# A minibinder against bacterial arginyl-tRNA synthetase

The starting design is a helical minibinder of 78 residues that rests its first two helices against a bacterial arginyl-tRNA synthetase, of which the sequence below may be one domain. All structures and outcomes here are computed, and none is confirmed by experiment.

Target: MLLNVSYTDKRITKKIDEAVGKPFTLKERWAMGGIGSPKLFITETSIGIRNLLILDNNLDQCNIELRPRGIILRFRSLLETYALVIPFYKLTLYKGDIGIYSIYRDHYYVKVKADTKAIQKFFIKLQNYKADNAPTSIDDL

Starting design: GSFDISADVSDEEAEKQAKELAEIMKNLDPKSKEGQNLANFIKSEPEVAARLLKLLLKKDPKAGKKLLKDFGPYIEVQ

The binder's Leu21, Ile24, Met25, Leu28, Asn37, Leu38 and Phe41 gather around target Trp30. Binder Gln17 hydrogen-bonds to the backbone of target Leu26, and binder Glu45 forms a salt bridge with target Arg29.

Each step modifies the baseline, the best design so far, and only improvements carry forward. Residues belong to the binder unless marked as the target's.

## The N-terminal loop and the helical face

Q: What does Ser6 to Asp do to predicted binding?

A: Essentially nothing. Ser6, in the N-terminal loop, has no lasting target contact. Asp forms a salt bridge with target Arg67 but lies near the like charge of target Glu65, so the effects may cancel. The pose shifts, bringing Phe3 against target Leu26.

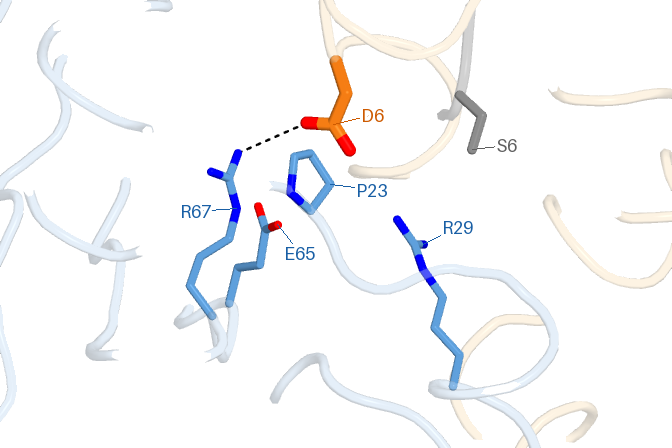
Ser6 to Asp in the new pose, old side chain gray and new orange, with target Pro23, Arg29, Glu65 and Arg67 blue. Only one of the repeated predictions is pictured each time, with dashes for its possible hydrogen bonds; only those that persist from model to model count as bonds in the text.

Q: What affinity change is expected from Leu38 to Trp with Glu45 to Trp?

A: A large decrease. Leu38 in helix 2 lies against target Trp30, while loop residue Glu45 pairs with target Arg29 and hydrogen-bonds to the backbone of target Ile35. The variant has no reliable pose; crowding, lost charge or both could be responsible.

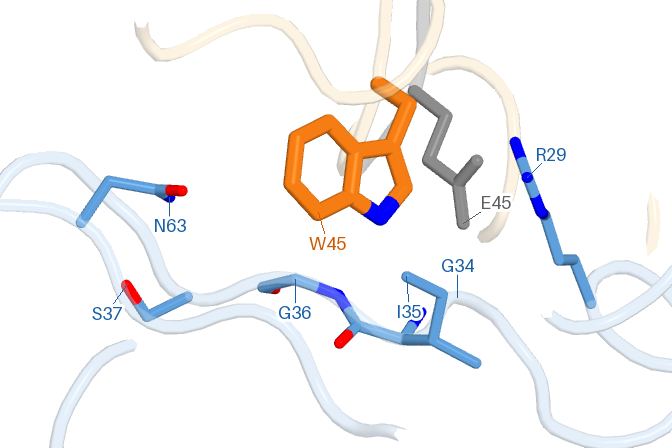
Glu45 to Trp, with target Arg29, Gly34, Ile35 and Gly36.

Q: Is the Phe3 to His variant predicted to bind worse?

A: No, about equally. The more polar ring gives up this loop position's contact with target Arg74. Elsewhere, Ile5 meets target Arg29 and Ile24 leaves target Lys27, perhaps an even trade.

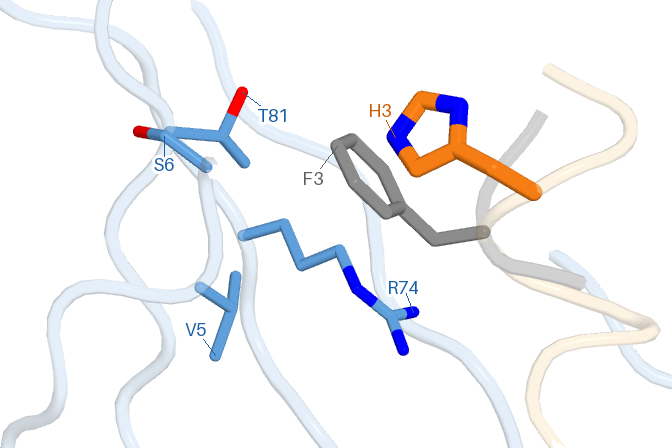
Phe3 to His, with target Val5, Ser6, Arg74 and Thr81.

Q: Were the binder to carry Phe3 to Ile, how would it fare?

A: Likely on par with the baseline. Ile stays hydrophobic but also loses target Arg74, suggesting that this contact contributes little.

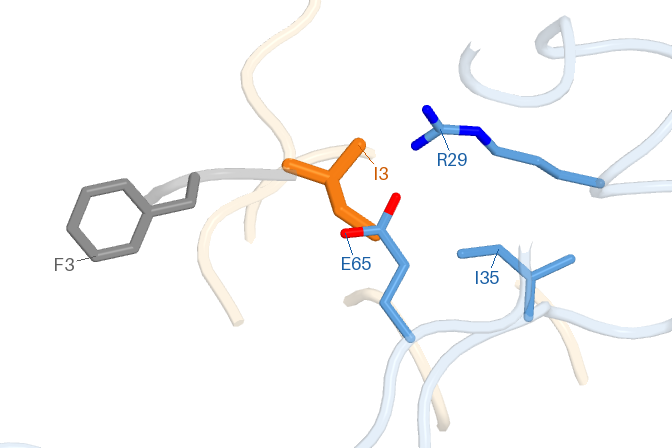
Phe3 to Ile in the new pose, with target Arg29, Ile35 and Glu65.

Q: Is combining Asp4 to Thr, Gln17 to Lys and Met25 to Leu harmful or helpful?

A: Harmful, by prediction, and the pose becomes uncertain. Loop residue Asp4 only grazes target Arg74. In helix 1, Gln17 contacts target Thr25 and Leu26, and Met25 contacts target Trp30. Disturbing that helix's contacts is a plausible cause, though no substitution is isolated.

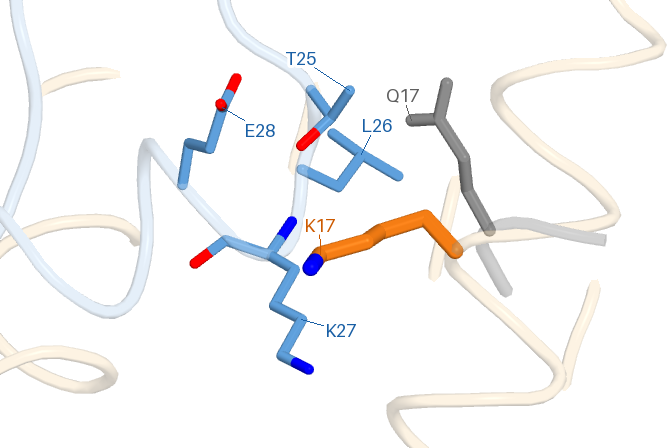
Gln17 to Lys on the baseline pose, with target Thr25, Leu26, Lys27 and Glu28.

Q: Is it correct that Ser44 to Thr outperforms the baseline?

A: No, predicted performance is on par. Both side chains, in helix 2, merely brush the target loop from Gly33 to Gly36, so the added methyl seems to find little to grip.

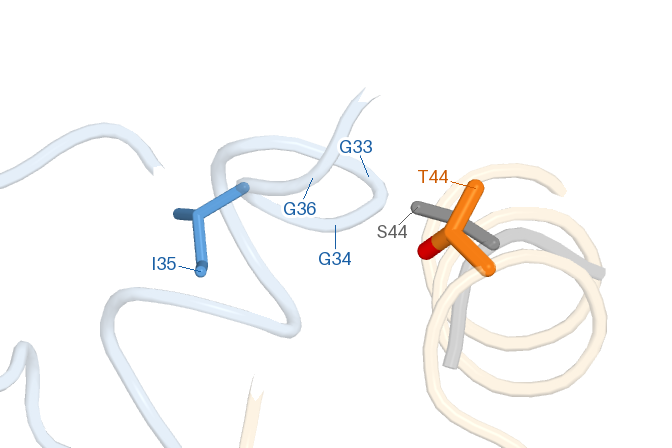
Ser44 to Thr, with target Gly33, Gly34, Ile35 and Gly36.

Q: What consequence do Asp4 to Ile and Asn37 to Lys have for binding?

A: Predicted binding becomes much weaker, with no dependable pose. Asp4 is peripheral, but Asn37 in helix 2 rests on target Trp30 and hydrogen-bonds to the backbone of target Ala31. A long, charged Lys may be unable to reproduce that fit.

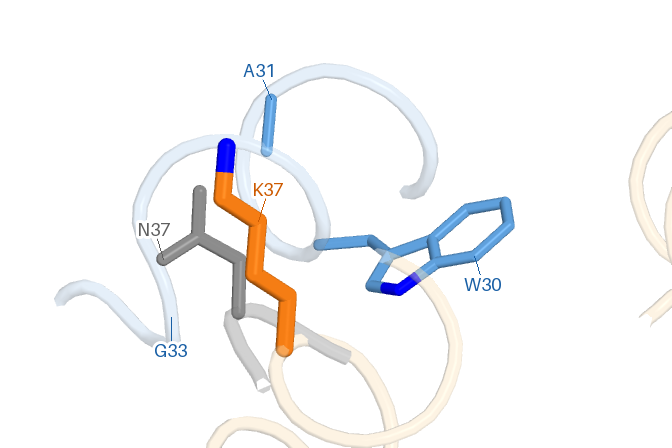
Asn37 to Lys, with target Trp30, Ala31 and Gly33.

Q: What affinity change is expected from Phe3 to Val?

A: None to speak of. The smaller side chain loses target Arg74, and Leu21 slips off target Lys27. Neither contact appears essential.

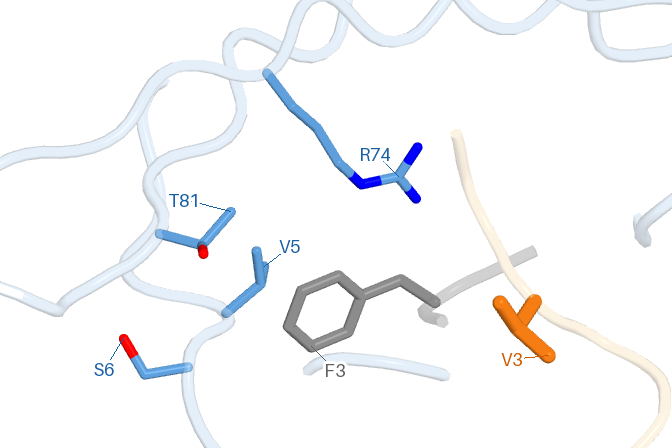
Phe3 to Val, with target Val5, Ser6, Arg74 and Thr81.

Q: Is a variant with Asp4 to Asn and Glu45 to Phe predicted to bind worse?

A: Yes, far worse, and it cannot be placed with confidence. Asp4 has little contact to lose, whereas Phe cannot replace Glu45's salt bridge to target Arg29, making that loss the likelier cause.

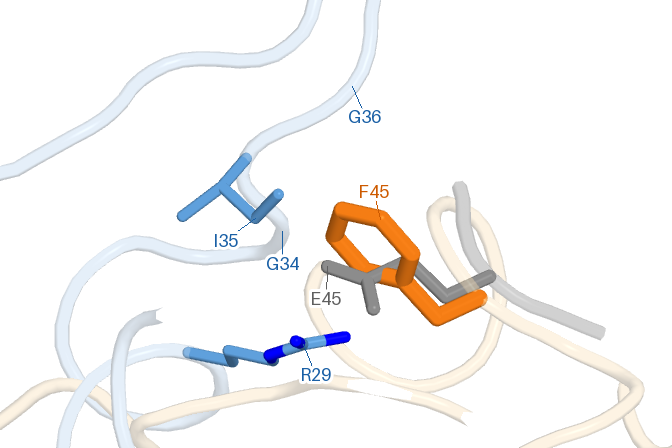
Glu45 to Phe on the baseline pose, with target Arg29, Gly34, Ile35 and Gly36.

Q: How would the binder fare with Asp4 to Pro?

A: Likely level with the baseline. A glancing contact with target Arg74 gives way to one with target Arg29. The loop apparently tolerates both stiffening and loss of this charge.

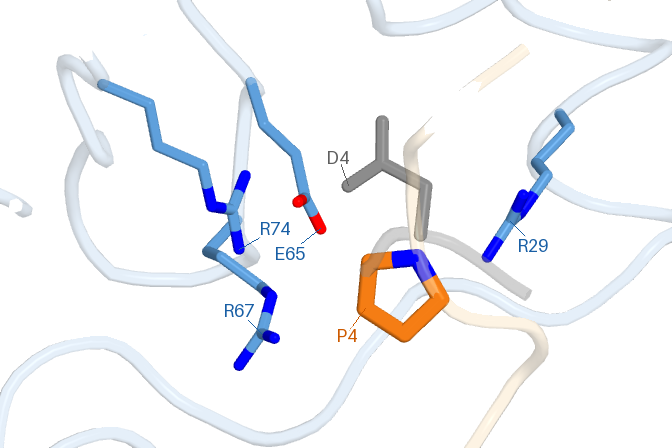
Asp4 to Pro, with target Arg29, Glu65, Arg67 and Arg74.

Q: Is Phe3 to Val with Gln17 to Tyr harmful or helpful?

A: Neither, apparently. Val3 keeps target Arg74 and adds target Asn63. Tyr17 still leans on target Leu26 but loses the hydrogen bond and target Thr25. Leu21 also leaves target Leu26 and Lys27, and Met25 leaves target Trp30. The contacts do not explain why these losses cost so little.

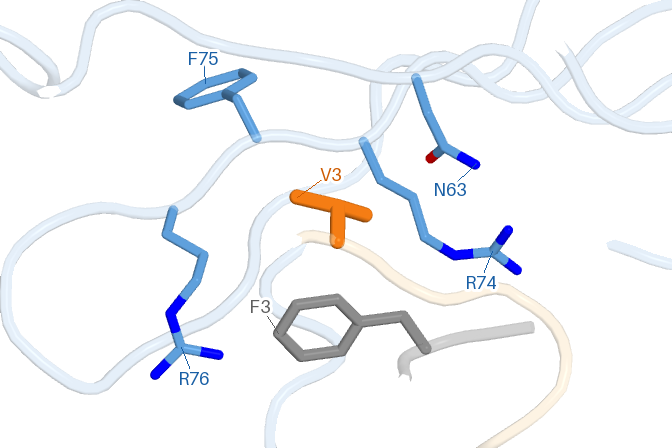
Phe3 to Val in the new pose, with target Asn63, Arg74, Phe75 and Arg76.

Q: Does combining Gln17 to Lys, Glu20 to Leu and Leu38 to Tyr outperform the baseline?

A: No, it is predicted to do far worse, without a settled pose. Glu20 in helix 1 has no stable contact to lose. Lys17 might be repelled by target Lys27, or Tyr38 might crowd target Trp30, but the effects cannot be separated.

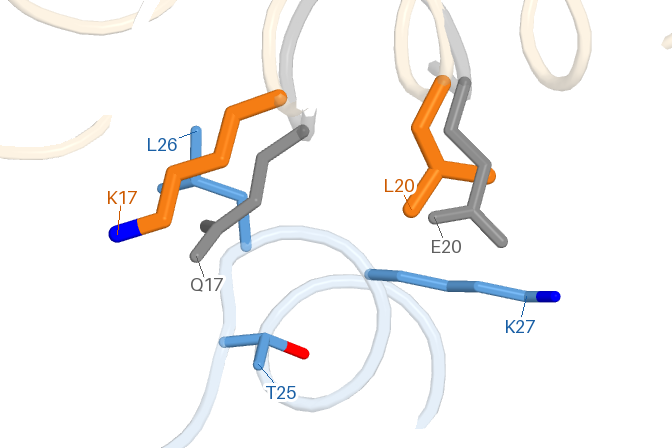
Gln17 to Lys and Glu20 to Leu on the baseline pose, with target Thr25, Leu26 and Lys27.

## Around target Glu65, Arg29 and Ala31

Q: What do Asp4 to Tyr, Ile5 to Val and Glu47 to Ile do to binding?

A: Predicted binding becomes stronger, and all three enter the baseline. Where Asp4 skimmed target Arg74, Tyr4 lies against target Glu65, and Asn37 gains packing with target Ala31. Positions 5 and 47 (helix 3) hold no steady contact before or after. A neutral ring may suit that acidic neighbour better than Asp does, though credit belongs to the set.

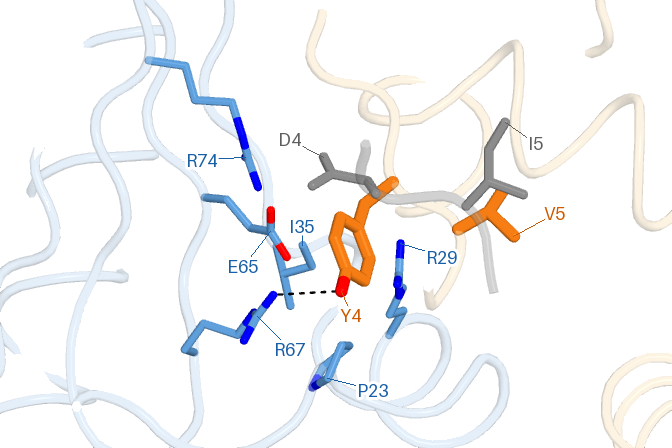
Asp4 to Tyr and Ile5 to Val, with target Arg29, Ile35, Glu65 and Arg74.

Q: What affinity change is expected from Ser6 to Phe, Leu38 to Met and Glu45 to Asn?

A: A large decrease, leaving the pose unresolved. Ser6 hardly reaches target Arg29, but neutral Asn45 forfeits the salt bridge to it, and Met38 may fit target Trp30 less well than Leu. Every variant replacing Glu45 so far fares badly, though always alongside other substitutions.

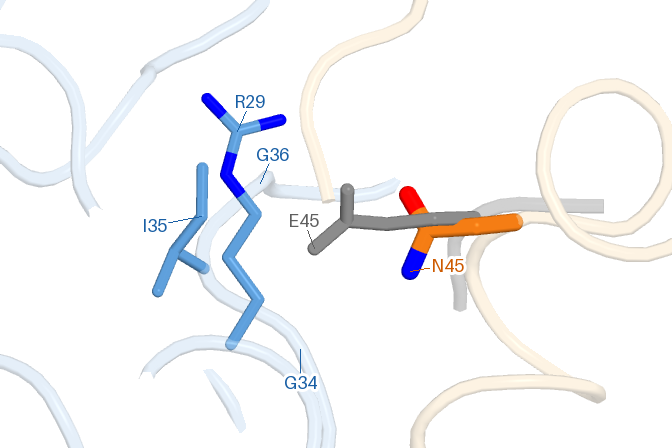
Glu45 to Asn, with target Arg29, Gly34, Ile35 and Gly36.

Q: Is a variant with Tyr4 to Ile and Asn37 to Lys predicted to bind worse?

A: Yes, far worse, with no trustworthy pose. It removes both the ring lying on target Glu65 and the amide beside target Trp30 and Ala31. Since position 4 accepts Asp, Pro and Tyr, Lys37 is the stronger suspect.

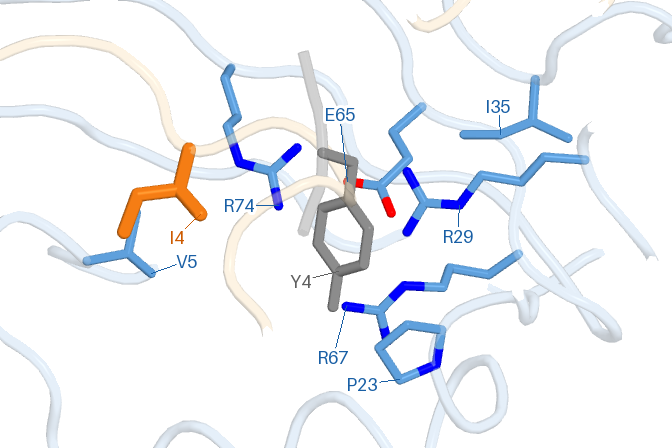
Tyr4 to Ile on the baseline pose, with target Arg29, Glu65, Arg67 and Arg74.

## Around target Leu26 and behind the interface

Q: Were the binder to carry Leu21 to Ile, how would it fare?

A: Likely better than the baseline, so Ile21 is kept. This helix 1 position retains target Leu26 and Trp30 while releasing target Lys27. Branching nearer the backbone may fit the hydrophobic pair better, although no new contact explains the gain.

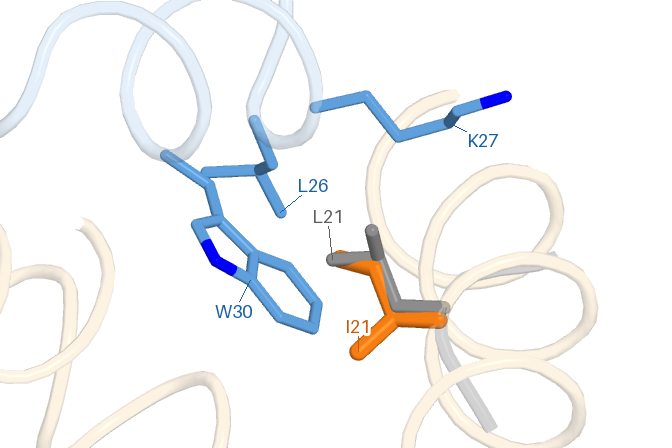
Leu21 to Ile, with target Leu26, Lys27 and Trp30.

Q: Is Phe71 to Tyr harmful or helpful?

A: Neither, by prediction. This helix 4 position lies away from the target, so the added hydroxyl has no partner across the interface.

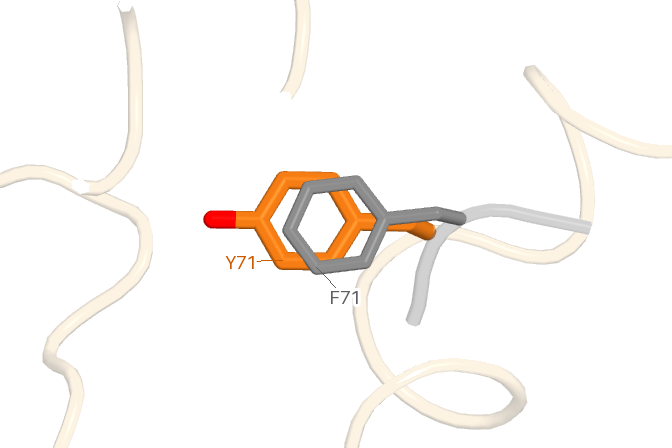
Phe71 to Tyr, with no target residue near enough to draw.

Q: Is it correct that Val48 to Tyr outperforms the baseline?

A: No, its predicted binding is far weaker. Val48 in helix 3 lightly touches target Leu26 and Arg29, and with Tyr no convincing pose emerges. The space probably cannot hold a large ring, so light contact need not mean spare room.

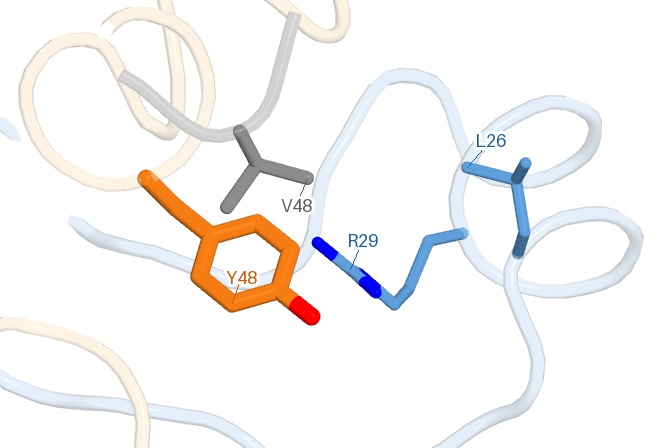
Val48 to Tyr, with target Leu26 and Arg29.

Q: What consequence do Ala7 to Trp and Ala50 to Leu have for binding?

A: Predicted binding becomes much stronger, and both are kept. Loop residue Ala7 touches target Pro23 and hydrogen-bonds through its backbone to target Arg29; Trp7 instead lies on target Leu26. Ser6 now supplies a backbone hydrogen bond to target Arg29, and Val5 settles against target Ile35 and Glu65. The indole may anchor the loop on hydrophobic surface. Position 50 in helix 3 has no steady target contact either way, but Leu could help by supporting the fold.

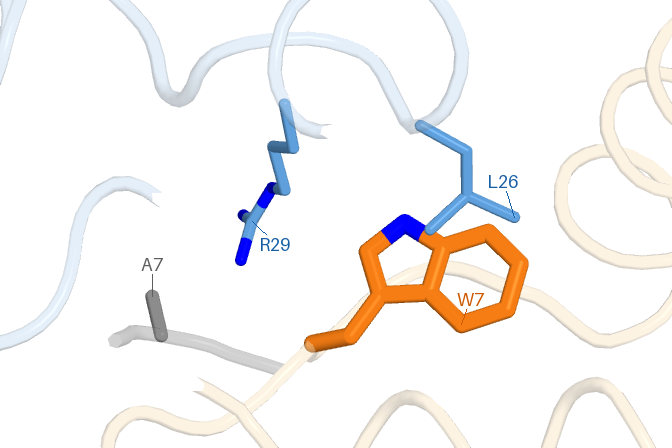
Ala7 to Trp in the new pose, with target Leu26 and Arg29.

## The whole interface

The best design carries Tyr4, Val5, Trp7, Ile21, Ile47 and Leu50. It is predicted to bind far better than the start, with a confidently modelled interface.

Final design: GSFYVSWDVSDEEAEKQAKEIAEIMKNLDPKSKEGQNLANFIKSEPIVALRLLKLLLKKDPKAGKKLLKDFGPYIEVQ

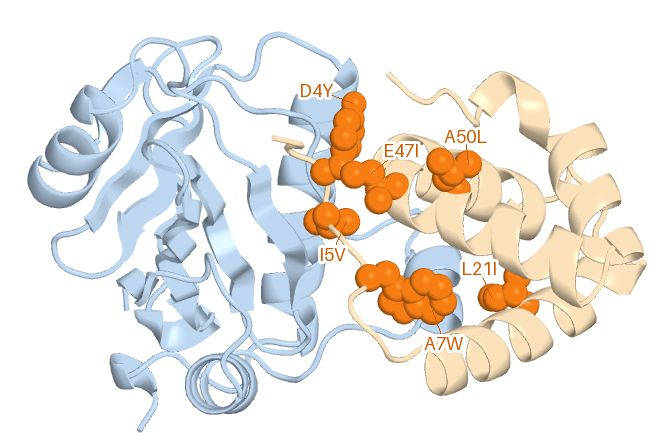
The final complex, target pale blue and binder pale orange, with side chains that differ from the start as orange spheres.

The predictions favor a hydrophobic cradle for target Leu26 and Trp30, built from Trp7, Ile21, Ile24, Met25, Leu28, Leu38 and Phe41. Around it they favor polar side chains that reach the target's backbone: Gln17, Asn37 and Glu45, whose charge also matches target Arg29.

The N-terminal loop is more adaptable. In the final pose, Val5 covers target Ile35, and Phe3, replaceable earlier, nestles among target Lys39, Gln61, Cys62, Phe75 and Arg76.

The clearest thing to avoid is a large ring at position 48. The predictions also disfavor variants that replace Leu38 or Glu45 or put Lys at 17 or 37, although that evidence comes entirely from combined substitutions.